Designing a small binder for a bacterial YchJ-like protein

The target is a bacterial protein containing a YchJ-like middle NTF2-like domain. The binding site lies toward its amino-terminal end, across helical segments and the loops beside them. The binder is a helical miniprotein of 68 residues.

Target sequence: MLKPCPCGTGINFETCCQPHLLGLEKPDSAEKLLRSRYTAFVAGEIDYICNTHHPETRKDLDRNSLKEWSKNSEWKGLEIIQSVAGKSEHENVIEFIAKYQQEGQLHKHHETSLFKRQEDQWYFFDVQKNLPIKNEDQIGRNDPCRCGSGKKFKKCCFKK

Starting binder sequence: QTETEKLLKRFRRIPQWYFKNIGVDQLSEEEKEKYRKQFLRSIKEYESSEEGKEVYKIFREEMEKFLQ

Modelled complex:
Amino acid sequence: MLKPCPCGTGINFETCCQPHLLGLEKPDSAEKLLRSRYTAFVAGEIDYICNTHHPETRKDLDRNSLKEWSKNSEWKGLEIIQSVAGKSEHENVIEFIAKYQQEGQLHKHHETSLFKRQEDQWYFFDVQKNLPIKNEDQIGRNDPCRCGSGKKFKKCCFKK
Amino acid sequence: QTETEKLLKRFRRIPQWYFKNIGVDQLSEEEKEKYRKQFLRSIKEYESSEEGKEVYKIFREEMEKFLQ
């Protein structure tokens, strides 16, 4: 039995996110980009995560932090809460929950983030400011940020 | 050349991760063949370049080893 994609579409991986991770097809929507980046975390495809981060916001990425988060997590699913257009058809805001287990403890990473299309390619741009962090997860200031930025929490979502 | 090395690394890593997670022992021969065809179809457009021809050949050979 062929496996469904980890991103939760119910479509098999080889026709859902695999073409994106391989670089054979670019995601044609912000939602598909988000799903492909989630699947990249599941598969440990750190280059994909970095290369799909918008150039304007990419400069402070910590590749080792991304790798450790991906490697040390058992990914439990992605839930898209809401996806709405931004200021134009080249911008999209997505609210989502990424679930993962680390050291036996379940974490629910709740985020609202901006995605931008530039030169016919979607990128993760940044976390929307003032996103509330729920107390259900115990994340320290020095822990890797779970937003996909690759920064420490205190330097990323905690400050925003 | 460098781009070819990057392609080969991705085409090795991602299918290997996927095969490890699908439990190849539990697939029928028909399912294995369907899986192989779908993967090879996804990379077929590289067939027209020298880089893609080598990647496609390597990936086909790896798929046959994994599914045996």

On the target, the site includes Met1, Leu2, Lys3, Pro6, Leu24, Glu25 and Glu45 in loops, and Phe13, Glu14, Thr15, Gln18, Pro19, Leu21, Leu22, Val42 and Ala43 in helices. All structures and outcomes here are computed predictions, and none has been confirmed by experiment. Each step makes one or more changes to the working design, the best binder so far, and is judged against it.

1. Q: What happens with Tyr18Gln/Gln38Leu, in the binder's first and second helices?

A: The modelled interface deteriorates. In the starting binder, Tyr18 rests against target Phe13 and hydrogen-bonds to target Glu14 and the backbone of Lys3, while Gln38 lies against Glu14. The variant cannot be placed reliably, so its new contacts are unknown. Glutamine lacks tyrosine's ring, and leucine brings a nonpolar group toward an acid, but either change could be responsible.

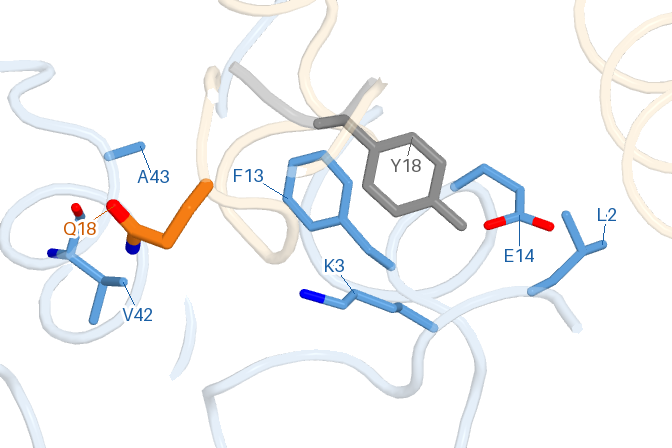
Tyr18Gln overlaid on the earlier pose near target Lys3, Phe13 and Glu14, with the old side chain gray, the new one orange and target residues blue. In every panel, a dashed line is a polar contact in that particular model; a bond that most other predictions lack is treated as absent in the text.

2. Q: How does Phe39Ala, in the second helix, affect the complex?

A: It is predicted to destabilize the complex. Binder Phe39 leans on target Gln18, and with only a methyl group in its place no dependable binding arrangement emerges. In this version of the binder, the ring probably helps seat the second helix. The starting sequence remains the working design.

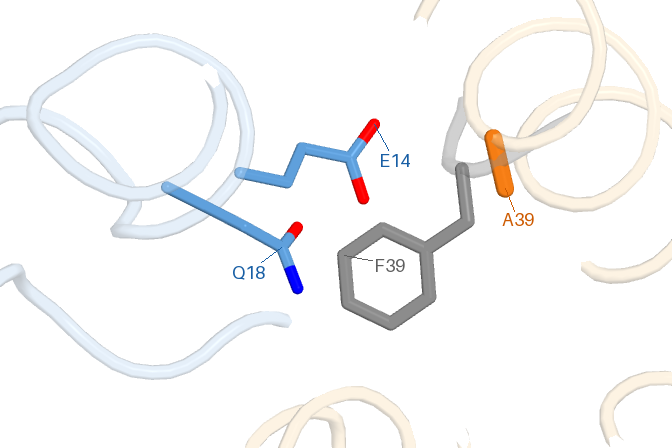
Phe39Ala beside target Glu14 and Gln18.

3. Q: What follows from Gln38Val/Glu64Lys, in the second and third helices?

A: This pair is predicted to destabilize the complex. Binder Gln38 touches target Glu14, whereas Glu64 has no lasting contact with the target, and the variant's position is uncertain. Valine is shorter than glutamine, nonpolar and less at home in a helix, which may matter here. An indirect effect of the charge reversal at 64 cannot be excluded.

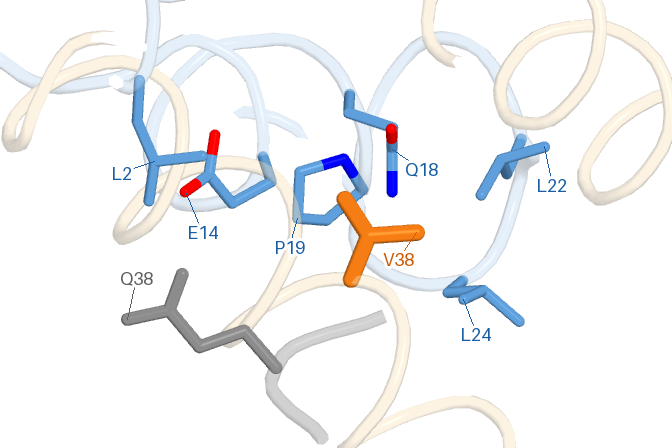
Gln38Val overlaid on the earlier pose, with target Glu14, Gln18 and Pro19.

4. Q: What does Tyr18Asn do in the first helix?

A: The modelled interface deteriorates, and the binder has no well-defined placement. This time position 18 changes alone, so the loss can be assigned to it. Asparagine can form hydrogen bonds, but it is probably too small to cover target Phe13 while also reaching Lys3 and Glu14 as tyrosine does.

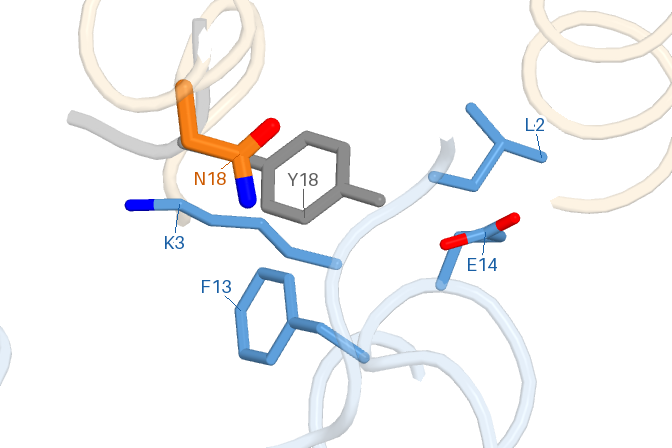
Tyr18Asn overlaid on the earlier pose, among target Leu2, Lys3, Phe13 and Glu14.

5. Q: How does the design respond to Ile43Lys, in the second helix?

A: The change is predicted to destabilize the complex. Binder Ile43 makes a hydrophobic contact with target Leu24, and the lysine variant yields no trustworthy model of binding. A flexible, charged side chain is likely a poor partner for leucine, since burying its charge costs favorable interactions with water.

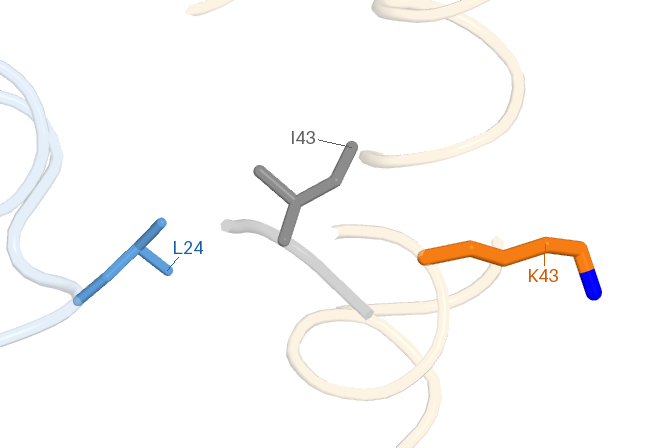
Ile43Lys overlaid on the earlier pose next to target Leu24.

6. Q: What is the effect of Ile14Tyr, in the first helix?

A: Here the modelled interface deteriorates. Binder Ile14 nestles among target Phe13, Leu21, Leu22 and Glu45, in largely nonpolar surroundings. With tyrosine, the binder's position becomes uncertain. A long, flat ring tipped with a hydroxyl may not match the space that isoleucine fills.

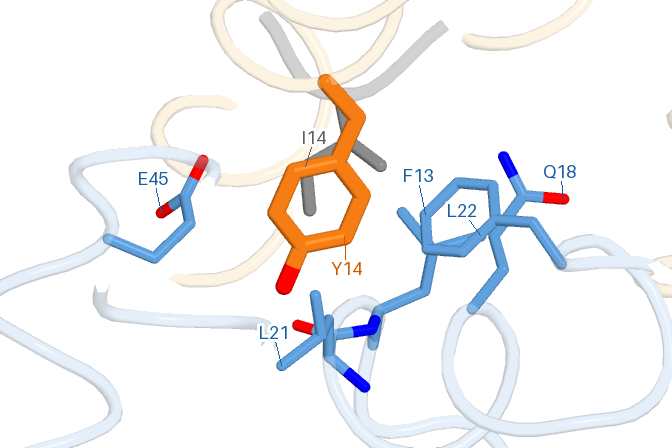
Ile14Tyr amid target Phe13, Leu21, Leu22 and Glu45.

7. Q: What comes of Phe39Tyr, in the second helix?

A: The modelled interface deteriorates. Tyrosine keeps the ring that binder Phe39 lays against target Gln18 and adds only a hydroxyl, yet no reliable arrangement is found. The contacts do not say why, though the hydroxyl may lack room or a partner. Being aromatic is evidently not enough at this position.

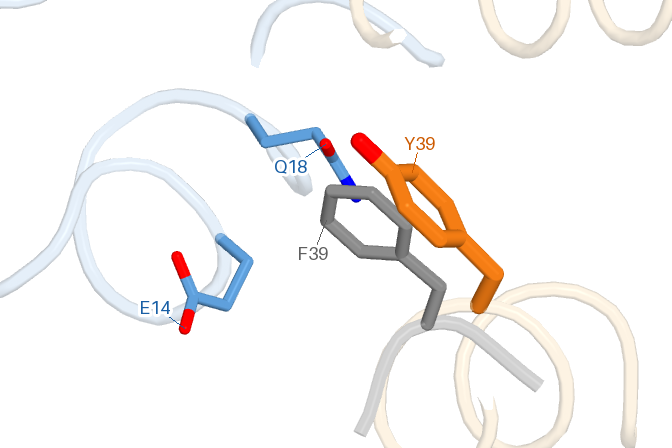
Phe39Tyr overlaid on the earlier pose near target Glu14 and Gln18.

8. Q: How does Ile14Leu, in the first helix, turn out?

A: It is predicted to destabilize the complex, leaving the binder's placement unresolved. Leucine matches isoleucine in size and hydrophobicity but branches one carbon farther from the backbone. Taken with step 6, this suggests that the hollow formed by target Phe13, Leu21 and Leu22 is sensitive to side-chain shape.

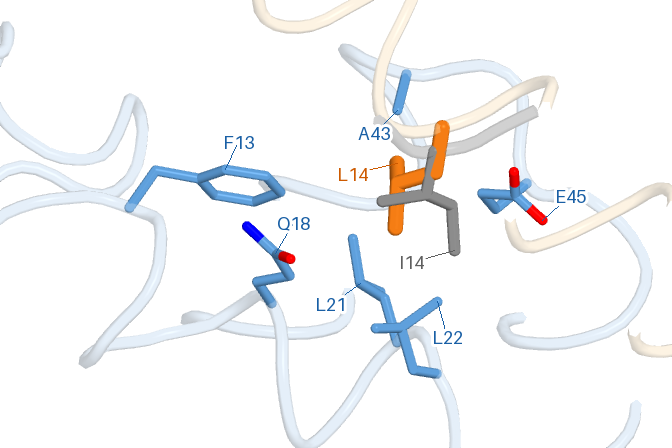
Ile14Leu with target Phe13, Leu21, Leu22 and Glu45.

9. Q: What happens with Tyr46Trp, at the end of the second helix?

A: The modelled interface deteriorates. Binder Tyr46 sits against target Leu24, and the tryptophan variant settles into no convincing position. Its larger double ring could offer more nonpolar surface, but may fit this edge of the interface less well. The loss of the hydroxyl is another possible cause.

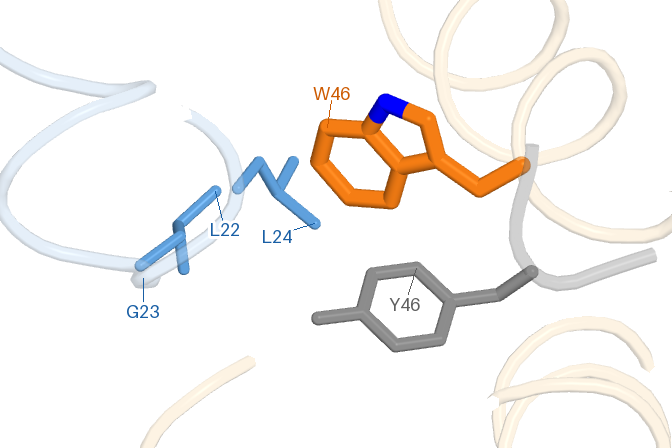
Tyr46Trp overlaid on the earlier pose by target Leu22, Gly23 and Leu24.

10. Q: What does Phe11Val/Trp17Ile do in the first helix?

A: Together the changes are predicted to destabilize the complex. Binder Phe11 covers target Leu22 and Leu24, and Trp17 covers Phe13, Val42 and Ala43. The variant cannot be positioned with confidence. Both replacements stay hydrophobic but are smaller, so lost packing is a plausible cause, although their separate effects are unknown. The working design is still the starting binder.

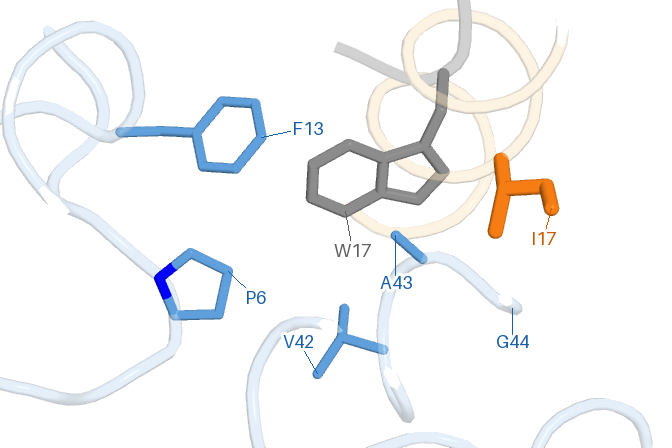
Trp17Ile near target Pro6, Phe13, Val42 and Ala43.

11. Q: How does the design respond to Ile22Tyr, in the loop after the first helix?

A: The modelled interface improves greatly. Like the isoleucine before it, binder Tyr22 lies against target Lys3, and its ring may give the long lysine side chain a broader surface to rest on. Elsewhere, binder Gln38 gains contact with target Thr15, the backbone hydrogen bond from binder Asn21 to Lys3 disappears, and binder Phe39 all but leaves target Gln18. These shifts suggest a modest reseating of the binder. Tyr22 is carried forward in the working design.

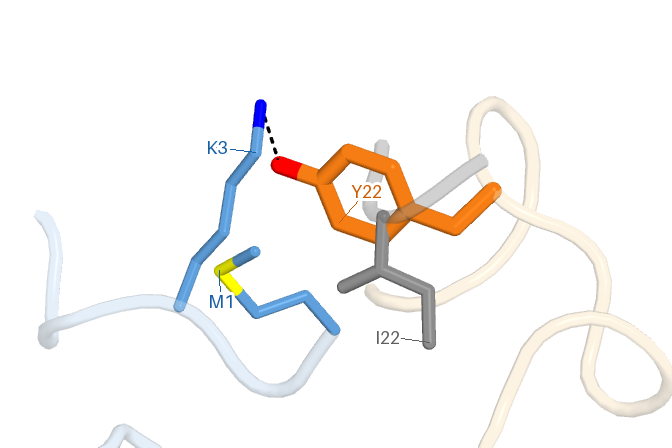
Ile22Tyr beside target Met1 and Lys3.

12. Q: What follows from Pro15Asn/Phe39Ala, in the first and second helices?

A: The pair is predicted to stabilize the complex by a wide margin, and both changes join the working design. Binder Pro15 only grazes target Gln18, whereas Asn15 hydrogen-bonds to it. Removing proline also restores a backbone NH, which may ease strain in the helix. Phe39 by now just brushes target Gln18 and Leu22, and Ala39 makes no persistent contact. Binder Leu7 gains target Leu22 and Leu24, Trp17 gains Pro6, and Phe11 loses Leu24.

Phe39Ala alone fares worse in step 2, so its effect may depend on having Tyr22 or Asn15. Neither change in this pair can be given sole credit.

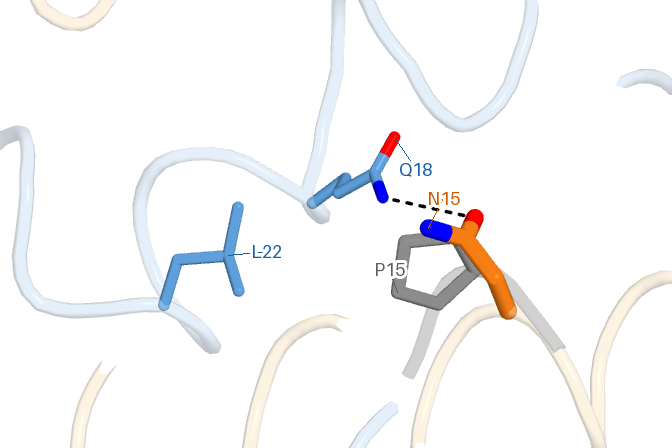
Pro15Asn with target Gln18 and Leu22.

13. Q: What is the effect of Gln38Glu/Ile43Gln, both in the second helix?

A: The modelled interface deteriorates sharply. Binder Glu38 stays against target Glu14 but loses Thr15, and Gln43 gives up the contact that isoleucine makes with Leu24. Binder Ser42 trades packing on target Pro19 for a hydrogen bond to Glu25, and binder Arg41 gains one to the backbone of Thr15. These bonds apparently fail to make up for placing two acids together, losing hydrophobic contact, or both.

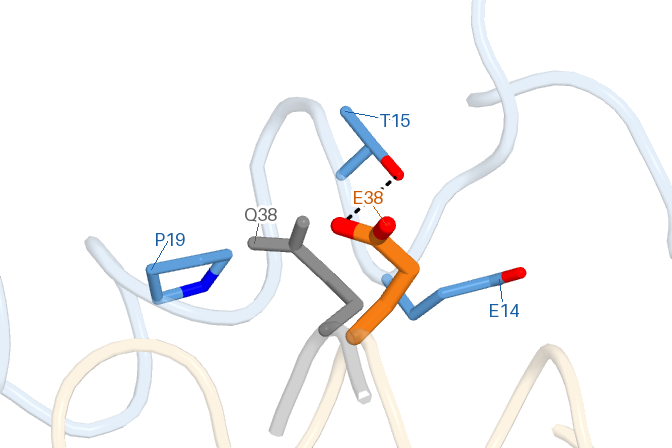
Gln38Glu near target Glu14, Thr15 and Pro19.

14. Q: What comes of Arg13Tyr/Tyr35Leu, in the first and second helices?

A: These changes are predicted to destabilize the complex severely. Binder Arg13 forms a salt bridge with target Glu45, while Tyr35 packs against Leu2 and Glu14 and hydrogen-bonds to Gln18. The variant has no reliable placement. Neutral tyrosine cannot form the salt bridge, and leucine has neither ring nor hydroxyl, so either loss could matter.

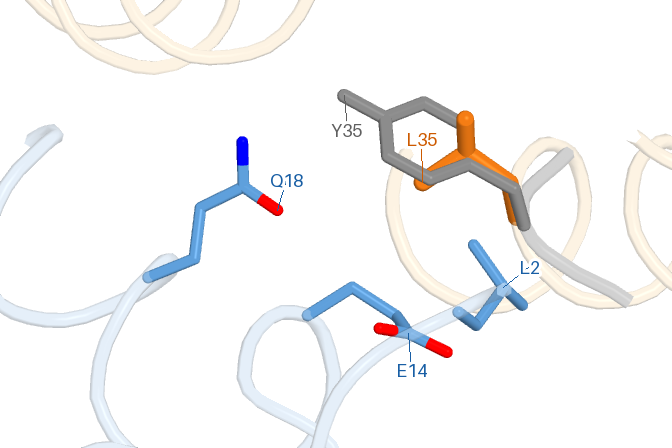
Tyr35Leu overlaid on the earlier pose, with target Leu2, Glu14 and Gln18.

15. Q: How does Trp17Ile/Lys34Trp, in the first and second helices, turn out?

A: The modelled interface deteriorates badly. Binder Trp17 spans target Pro6, Phe13, Val42 and Ala43, and Lys34 rests on Leu2. Where the variant would sit is unclear. As in step 10, isoleucine is probably too small for tryptophan's patch, though the bulky new residue at 34 could also interfere.

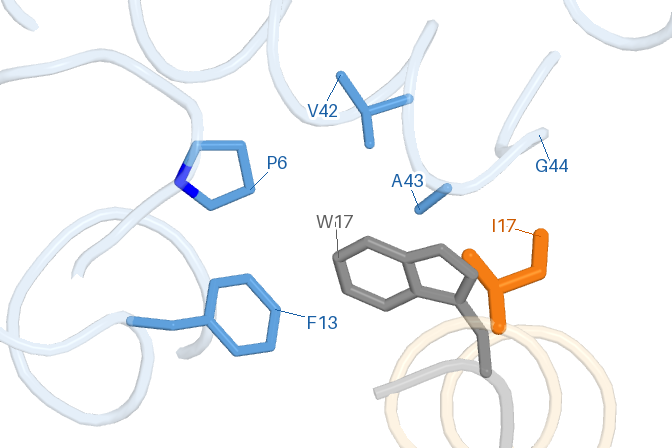
Trp17Ile facing target Pro6, Phe13, Val42 and Ala43.

16. Q: What happens with Trp17Val/Tyr18Gln, neighbors in the first helix?

A: A large destabilization of the complex is predicted, and the binder adopts a different orientation. Of tryptophan's partners, Val17 keeps only target Ala43, while adding a backbone hydrogen bond to Lys3. Gln18 holds no stable contact, where tyrosine packs on Lys3 and Phe13 and hydrogen-bonds to Lys3. With steps 1, 4, 10 and 15, this suggests that the adjacent rings anchor the binder around target Phe13.

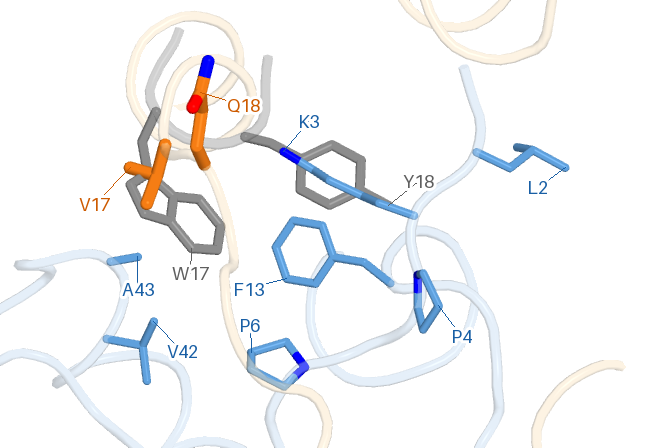
Trp17Val and Tyr18Gln near target Lys3, Pro6, Phe13, Val42 and Ala43.

17. Q: What does Glu45Lys do in the binder's second helix?

A: The modelled interface deteriorates markedly. Binder Glu45 has no consistent contact with the target, while Lys45 gains a hydrogen bond to the backbone of target Leu24. The contacts do not explain the result, which shows that an added hydrogen bond need not make a better prediction.

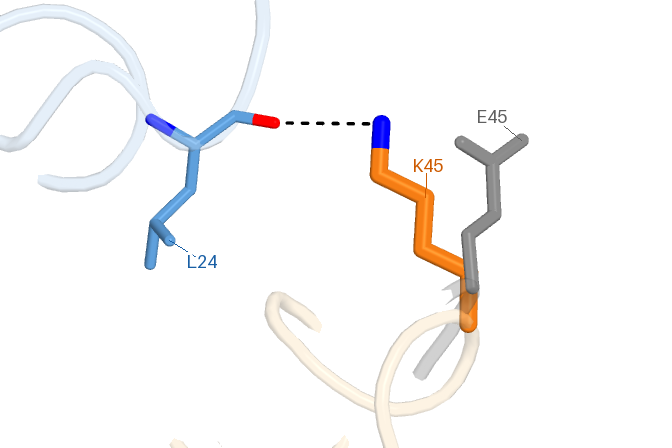
Glu45Lys next to target Leu24.

18. Q: How does the design respond to Glu47Phe, in the loop after the second helix?

A: The change is predicted to stabilize the complex substantially, and it is kept. Neither glutamate nor phenylalanine at 47 makes lasting contact with the target, so the effect is presumably indirect, perhaps through the binder's own packing. Binder Ala39 gains a backbone hydrogen bond to target Gln18, and Ile43 gains contact with Leu22. On the other hand, binder Tyr35 loses its hydrogen bond to Gln18, and binder Glu45 comes close to the like-charged target Glu25. These mixed shifts only partly explain the gain.

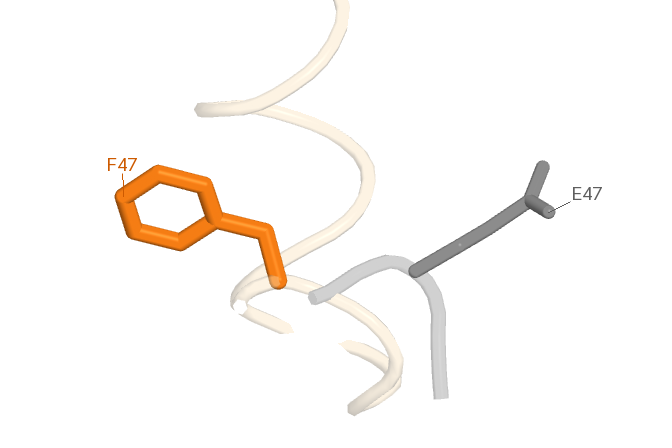
Glu47Phe, with the earlier binder overlaid on the new pose and no target residue close enough to be drawn.

The best design overall carries Pro15Asn/Ile22Tyr/Phe39Ala/Glu47Phe. Its modelled interface is confidently placed and greatly improved over the start.

Final binder sequence: QTETEKLLKRFRRINQWYFKNYGVDQLSEEEKEKYRKQALRSIKEYFSSEEGKEVYKIFREEMEKFLQ

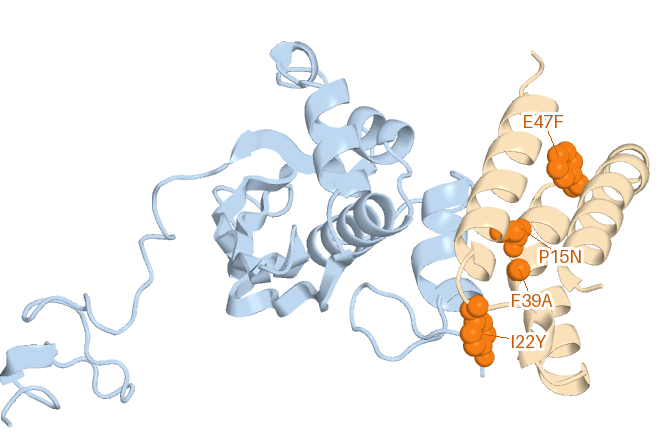
The whole final complex, with the target pale blue, the binder pale orange and the side chains that differ from the start as orange spheres.

The predictions favor a binder that covers the target's nonpolar surface with well-fitted side chains. Around target Phe13, they favor isoleucine at binder position 14 and large aromatic rings at 17 and 18, although Trp17 is only ever changed alongside another residue. Target Leu22 and Leu24 are covered by binder Leu7, Phe11, Ile43 and Tyr46. At the target's amino terminus, tyrosine is preferred to isoleucine at binder position 22, where in the final model it rests on Lys3 and hydrogen-bonds to the backbone of Met1.

Binder Tyr35 and the neutral, polar Gln38 meet target Glu14, and binder Arg13 and Arg41 pair with target Glu45 and Glu25, though none is tested alone. Asn15 with Ala39 is favored as a pair once Tyr22 is present, even though Asn15 keeps no steady contact in the final model. Phe47 appears to help from outside the interface.

The predictions argue against shrinking the rings at binder positions 17 and 18, placing leucine or tyrosine at 14, putting a charged or polar residue at 43, enlarging 46 to tryptophan, or using lysine at 45. An acid at 38, facing target Glu14, is also suspect. Across these steps, the models favor preserving close-fitting packing over simply adding hydrogen bonds.